Fitting a nanobody to a helical face of Stage III sporulation protein D

How does a binder grip a helical surface where polar amides lie beside aromatic rings and aliphatic side chains? It has to cover the greasy parts while leaving the polar groups with hydrogen-bond partners. That is the problem posed by this site on Stage III sporulation protein D, from the Terrabacteria group.

The target sequence: MRTSIVNRVLNEAYYIITTHKTIRQIAKVFNVSKSTVHKDLHERLLEIDKNLYMEVDKILKHHIEVRHLRGGEATKKKYLKLK

The starting nanobody: QVQLVESGGGLVQAGDSLRLSCAASGRTSSISMSAWFRQAPGKEREFVAAILSSIDLTYYADSVRGRFTISKDNAKNTVNLRMNSLKSEDTAIYYCAASDSNNIYSASDPSLYDYWGQGTQVTVSS

The two are predicted to dock like this:
Amino acid sequence: MRTSIVNRVLNEAYYIITTHKTIRQIAKVFNVSKSTVHKDLHERLLEIDKNLYMEVDKILKHHIEVRHLRGGEATKKKYLKLK
Amino acid sequence: QVQLVESGGGLVQAGDSLRLSCAASGRTSSISMSAWFRQAPGKEREFVAAILSSIDLTYYADSVRGRFTISKDNAKNTVNLRMNSLKSEDTAIYYCAASDSNNIYSASDPSLYDYWGQGTQVTVSS
């Protein structure tokens, strides 16, 4: 893996760990596509540093949970009441 | 070749603010990361703060986080350190440093910095 890619991935990892920004926000800051950031933080980071990957993965999983709650909140409230 | 010149040091009271500047000249396009280090008498040089050239990504030593702000001015080829709420333990010679490394996680390692200024004295009296 090229040094320039390794450094970008590590800088993205530091940025998300310290700011908790979303993939969309990181892509804007680093001037790369959302798909590039997604690959950087899911595939490339795991290859580079497993401990940073696990820390970033926790943040990203929380973003997914919050997005599902926001996007399907009315539907989820309906089903929760039936339970 | 890159040359770095610090300015803005001086004698201040505890609680005061001070702004340091680092002017870069020469092949400044090779600089990917800039940093401030400091050295008190009888102590090892310690990392203070760093900033990447390409994006506004910063890293701070725990001892200065929340009090100091590193920033850059690309038009003037300067890197600045605004120091608020100064304490006597901030007394040191402050050095500007530059590296072609673009890795924020290595920012605290002085061996990665190829260019160093001569330093500017900051003295904080109680």

Every structure and binding outcome here is a prediction, with no measured affinity behind it. Numbering runs sequentially along each chain, without an antibody scheme. The nanobody engages the target through its CDR2 and CDR3 loops, and each mutant is compared with the parent, the best design so far.

We begin with I55V+D109N+S111R. In CDR2, Ile55 rests on target Phe30, while Asp109 and Ser111 in CDR3 have no stable partners. Computed binding goes up, and this mutant becomes the parent. In a shifted pose, Val55 keeps the Phe30 contact and Arg111 stays free. Asn109 lies against target Leu80 and hydrogen-bonds to its backbone, which may explain the gain.

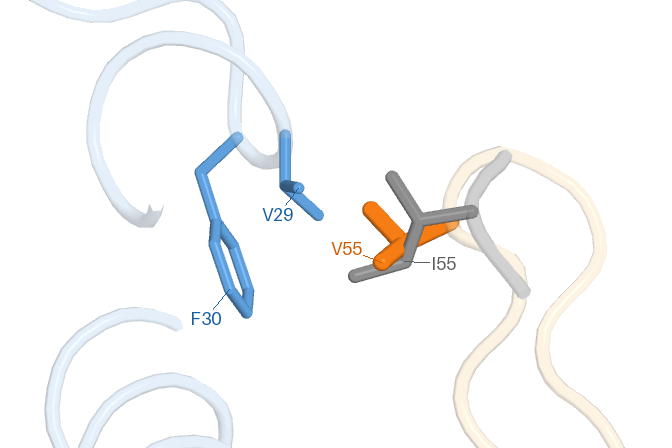
I55V near target Val29 and Phe30, with the old binder laid onto the new pose; old side chains are gray, new ones orange and target residues blue. These views use one predicted model apiece and draw its polar contacts as dashes; a bond that most other predictions lack is treated as absent in the text.

D100E+Y105L+L112I changes CDR3. Asp100 forms a salt bridge with target Lys83, Leu112 packs against that lysine, and Tyr105 covers target Leu10, Tyr14, Leu52 and Thr75. The combination is computed to be unfavorable. Both Lys83 contacts vanish, Leu105 reaches only Leu10 and Tyr14, and binder Thr58 loses its backbone hydrogen bond to Tyr14. The thinner interface probably accounts for the decline.

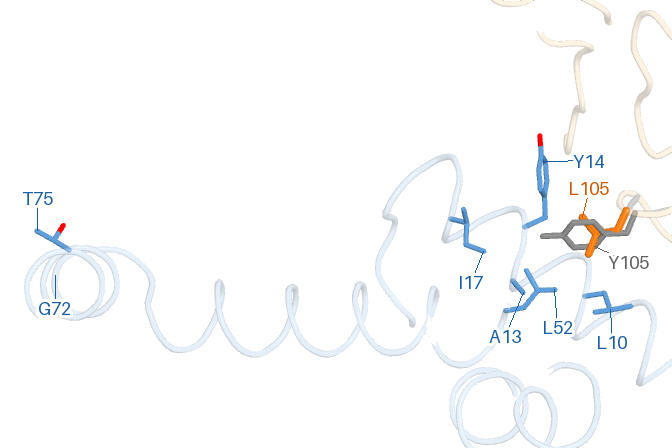
Y105L with target Leu10, Tyr14, Leu52 and Thr75.

In S101Y+Y105F+N109F, Tyr105 gives up its hydroxyl, Ser101 is replaced where it grazes target Lys83, and Asn109 where it bonds to target Leu80. Computed binding goes down sharply. Phe105 retains target Leu10, Tyr14 and Leu52 but not Thr75, and the other two rings find no lasting partner. Lost polar interactions may matter, but the hydroxyl cannot be singled out.

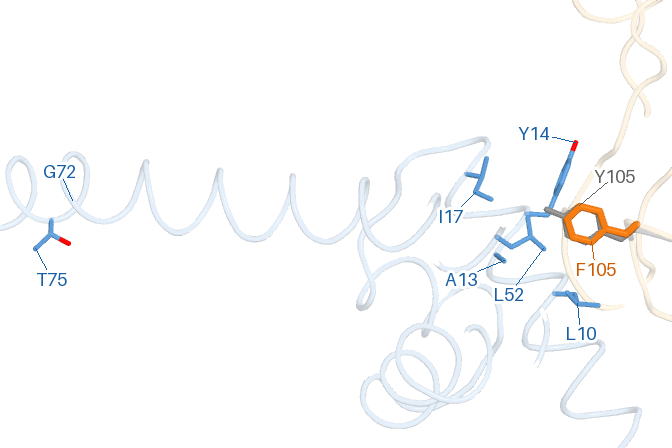
Y105F among target Leu10, Tyr14, Leu52 and Thr75.

S101N+N102D+Y105L revisits Ser101 and Tyr105 and adds Asn102, which makes a backbone hydrogen bond to target Asn11. This is expected to reduce affinity. Asp102 keeps that bond, and both it and Asn101 gain hydrogen bonds to target Asn7. These apparently fail to offset the smaller footprint of Leu105.

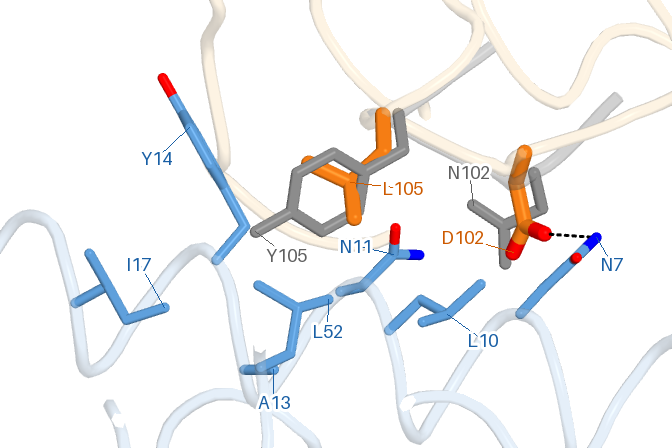
Y105L and N102D near target Asn7, Leu10, Asn11 and Tyr14.

T58P+N102D+Y105L combines the same two CDR3 replacements with one at Thr58, whose backbone bonds to target Tyr14. It is predicted to destabilize the complex. Asp102 and Leu105 behave as before, while Pro58 only brushes Tyr14. Proline lacks a backbone NH and restricts the loop, though its share of the loss is unclear.

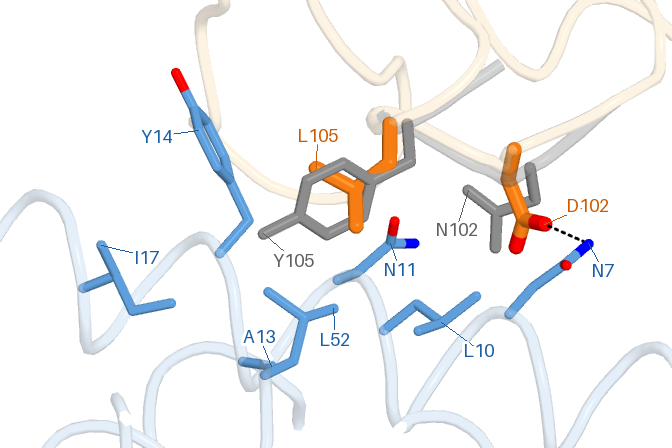
Y105L and N102D in the Pro58 mutant, beside target Asn7, Asn11 and Tyr14.

D100W+N102Y+L112I alters both residues holding target Lys83, along with Asn102 at target Asn11. Computed binding falls steeply. No reliable binding arrangement emerges, so we can only suspect that two bulky rings fit poorly where small polar residues sat.

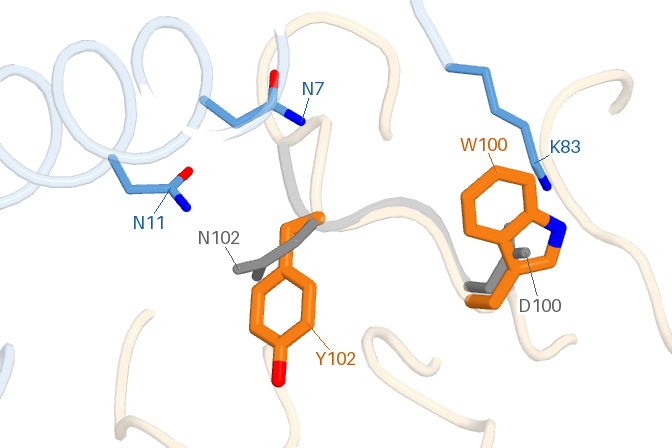
N102Y and D100W laid onto the parent's pose, with target Asn7, Asn11 and Lys83.

Now take N102D+Y105L alone, replacing the asparagine bonded to target Asn11 and the tyrosine spread over the neighboring hydrophobic patch. The pair is computed to be strongly unfavorable. Again Asp102 adds target Asn7, and Leu105 misses target Leu52 and Thr75. The contacts do not explain why the loss is larger than with S101N or T58P present.

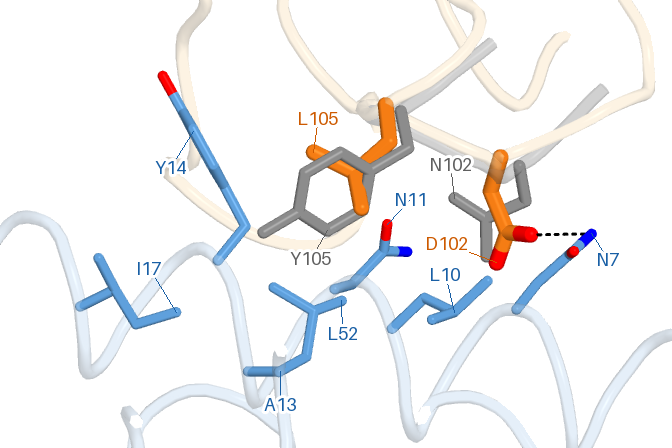
The N102D+Y105L pair with target Asn7, Leu10, Asn11, Tyr14 and Leu52.

N102D+Y105L+L112I also replaces the leucine lying against target Lys83. A large reduction in affinity is expected. Ile112 disengages and the Thr58 hydrogen bond disappears, although Val55 picks up target Val29. Since the pair already fares poorly, little can be pinned on Ile112.

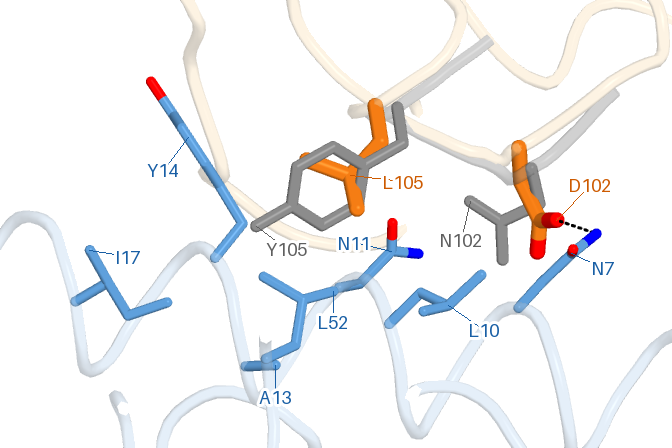
Y105L and N102D in the Ile112 mutant, near target Asn7, Asn11 and Tyr14.

L57F+N102E changes both loops. Leu57 nestles against target Asn11, Tyr14 and Tyr15, and Asn102 bonds to that same Asn11. The complex is predicted to be greatly destabilized. The model finds no dependable pose; a rigid ring may crowd the tyrosines, or the longer, charged glutamate may disturb CDR3.

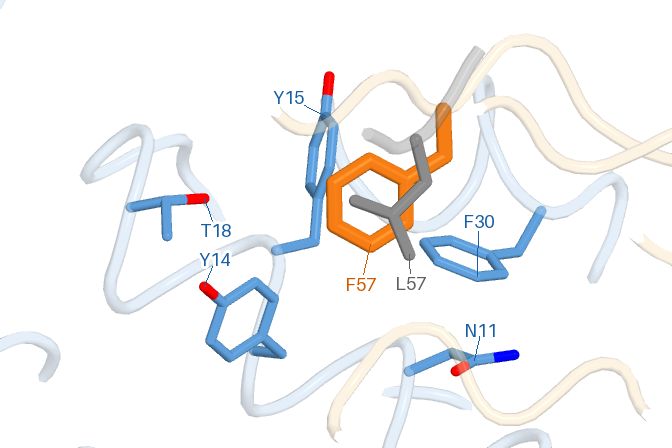
L57F with target Asn11, Tyr14, Tyr15 and Phe30.

T58E+Y59G acts on CDR2, where Thr58 bonds to target Tyr14, and Tyr59 packs against target Tyr14 and Lys76 and hydrogen-bonds to the lysine. The change is expected to enhance affinity, and both replacements pass into the new parent. Yet Glu58 and Gly59 only skim Tyr14. The contacts offer no explanation, though removing a large ring may let the binder settle into its shifted pose.

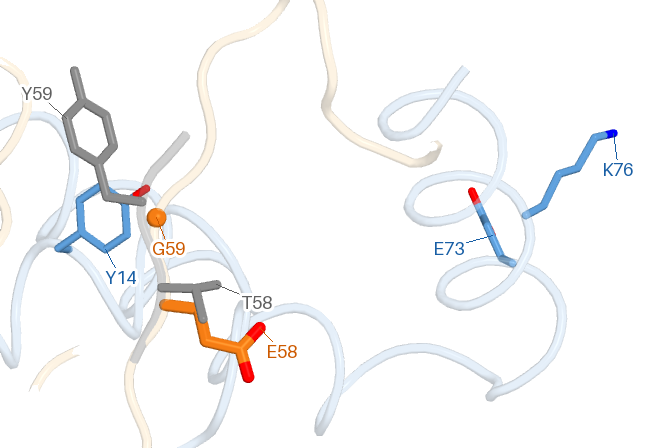
Y59G and T58E near target Tyr14, Glu73 and Lys76.

Next comes L52H+L57Y+N103I. The binder's Leu52 leans on target Asn11, Leu57 sits by the two target tyrosines, and Asn103 lightly touches target Asn7, Leu10 and Asn11. Computed binding drops a long way, and the pose becomes uncertain. As with phenylalanine, a ring at 57 may be too bulky, but the other replacements could equally be responsible.

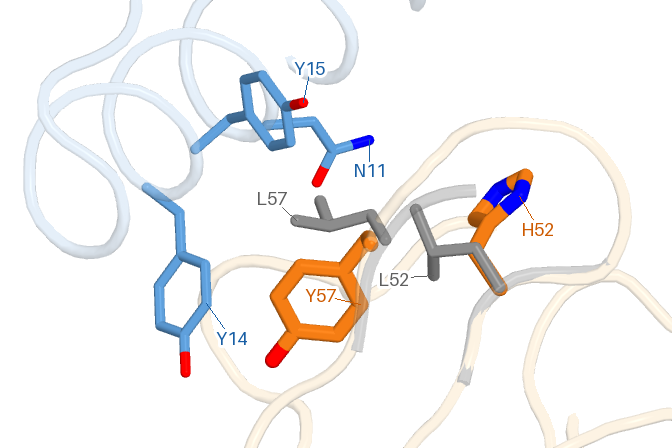
L57Y and L52H laid onto the parent's pose, with target Asn11, Tyr14 and Tyr15.

V55I+L57I+N103G restores isoleucine against target Phe30, moves the branch point of Leu57 beside target Tyr15, and strips the lightly engaged Asn103 side chain. This is computed to be highly unfavorable. Without a trustworthy pose the cause stays open. The starting design accommodates Ile55, so suspicion leans toward Ile57 or a more flexible CDR3.

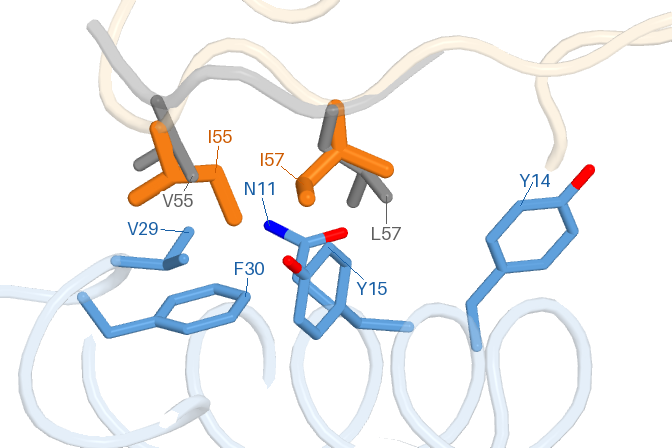
L57I and V55I laid onto the parent's pose, with target Tyr14, Tyr15, Val29 and Phe30.

Consider I104T+Y105G. Ile104 packs against target Asn11 and Tyr14, with a backbone hydrogen bond to Asn11, and Tyr105 now covers target Leu10, Tyr14 and Leu52. Severe destabilization is predicted. No convincing complex forms, plausibly because so much of the loop's hydrophobic surface is gone.

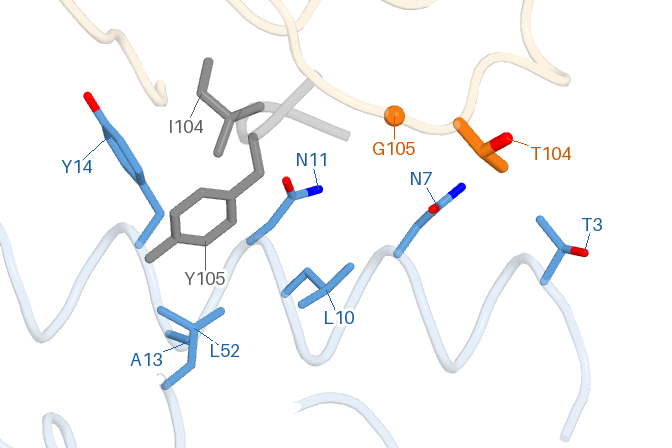
Y105G and I104T laid onto the parent's pose, with target Leu10, Asn11, Tyr14 and Leu52.

L52T+L57V shortens two CDR2 leucines that both touch target Asn11, Leu57 also reaching the target tyrosines. Affinity is expected to fall greatly. The model cannot place this mutant reliably, and trimming both side chains may leave too little packing around Asn11.

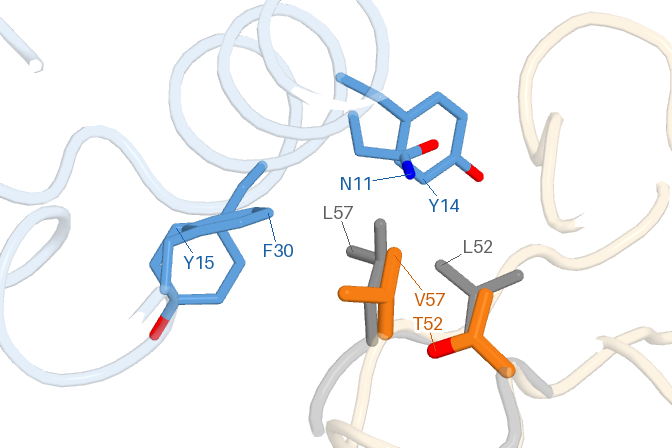
L57V and L52T laid onto the parent's pose, with target Asn11, Tyr14, Tyr15 and Phe30.

N103I+I104R replaces the peripheral Asn103 and the isoleucine pressed against target Asn11 and Tyr14. Computed binding goes far down. The pose is again unresolved. Burying arginine's charge in place of a compact hydrocarbon would likely be costly, though Ile103 may contribute.

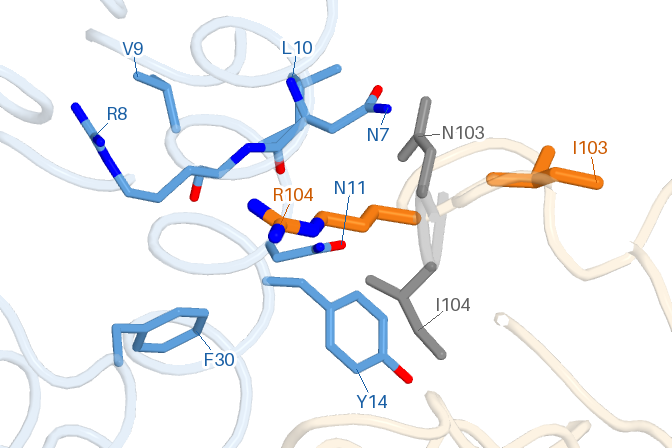
I104R and N103I laid onto the parent's pose, with target Asn7, Leu10, Asn11 and Tyr14.

In D56A+N102R+Y105H, the outgoing Asp56 just reaches target Tyr15 and Val29, Asn102 bonds to target Asn11, and Tyr105 lies over the leucine patch. The set is predicted to destabilize the complex badly. No pose can be trusted, but a smaller, more polar histidine seems a poor cover for leucines, and arginine is much longer than asparagine.

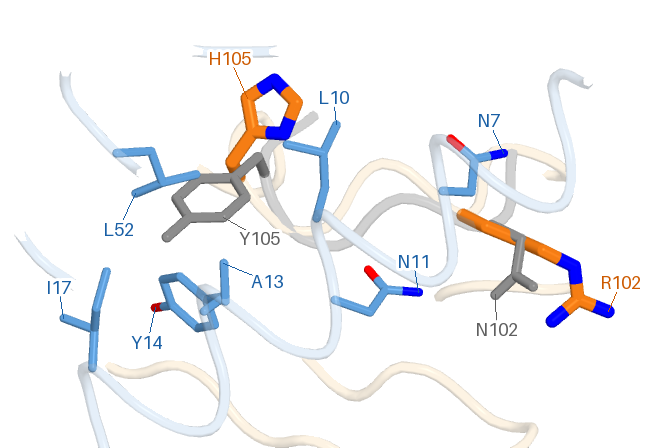
Y105H and N102R with target Asn7, Leu10, Asn11, Tyr14 and Leu52.

L57V+E58S+G59R rewrites three consecutive CDR2 residues: Leu57, against target Asn11, Tyr14 and Tyr15, and Glu58 and Gly59, at the edge of Tyr14. The result is computed to be favorable, and all three are kept. Val57 now packs against target Tyr15 and Phe30, Ser58 remains marginal, and Arg59 lies against Tyr14, possibly making a cation–π interaction. Valine at 57 fared poorly alongside L52T, so its value seems to depend on its neighbors.

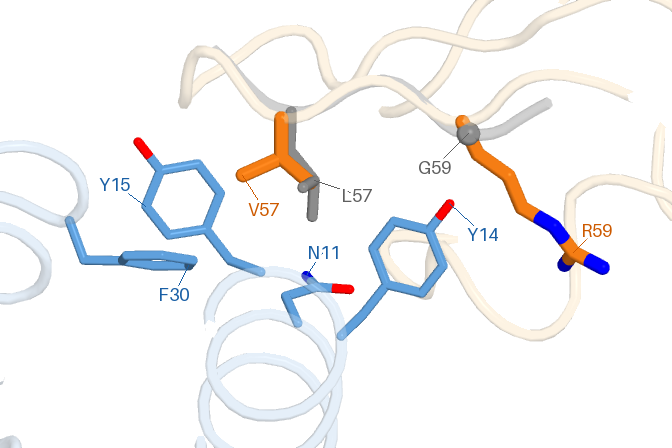
L57V and G59R near target Asn11, Tyr14, Tyr15 and Phe30.

That mutant is the best overall. It carries I55V+L57V+T58S+Y59R+D109N+S111R and is predicted to bind far better than the start, with a confidently modelled interface.

Its sequence: QVQLVESGGGLVQAGDSLRLSCAASGRTSSISMSAWFRQAPGKEREFVAAILSSVDVSRYADSVRGRFTISKDNAKNTVNLRMNSLKSEDTAIYYCAASDSNNIYSASNPRLYDYWGQGTQVTVSS

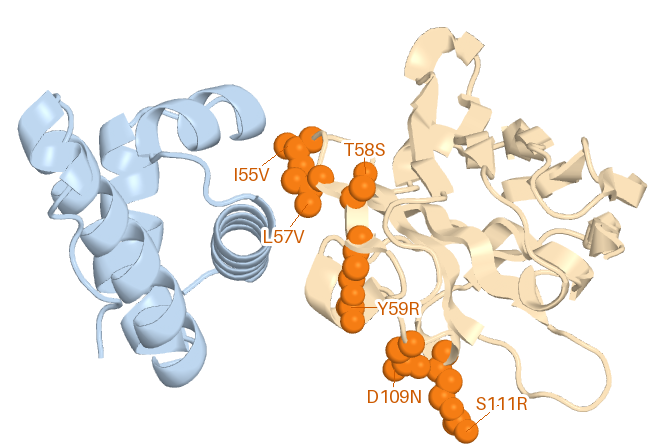
The final complex, with the target pale blue, the binder pale orange and side chains that differ from the start as orange spheres.

So what does this target want? The predictions favor a CDR3 that keeps Asn102 and Ile104 making backbone hydrogen bonds to target Asn11, with Ile104 packed against target Tyr14 and Tyr105 spanning target Leu10, Tyr14 and Leu52. In CDR2 they favor leucine at 52 against target Asn11, compact valines at 55 and 57 over the target's Phe30 and Tyr15, and arginine at 59 along target Tyr14. Position 58 appears more forgiving.

They disfavor mutants with rings at 57, shrunken or polar replacements at 104 and 105, or charged or bulky residues at 102, although each was tested only in combination. Extra hydrogen bonds to target Asn7 do not appear to repay lost packing. The computed gains come with the CDR3 core left intact and the residues around it adjusted.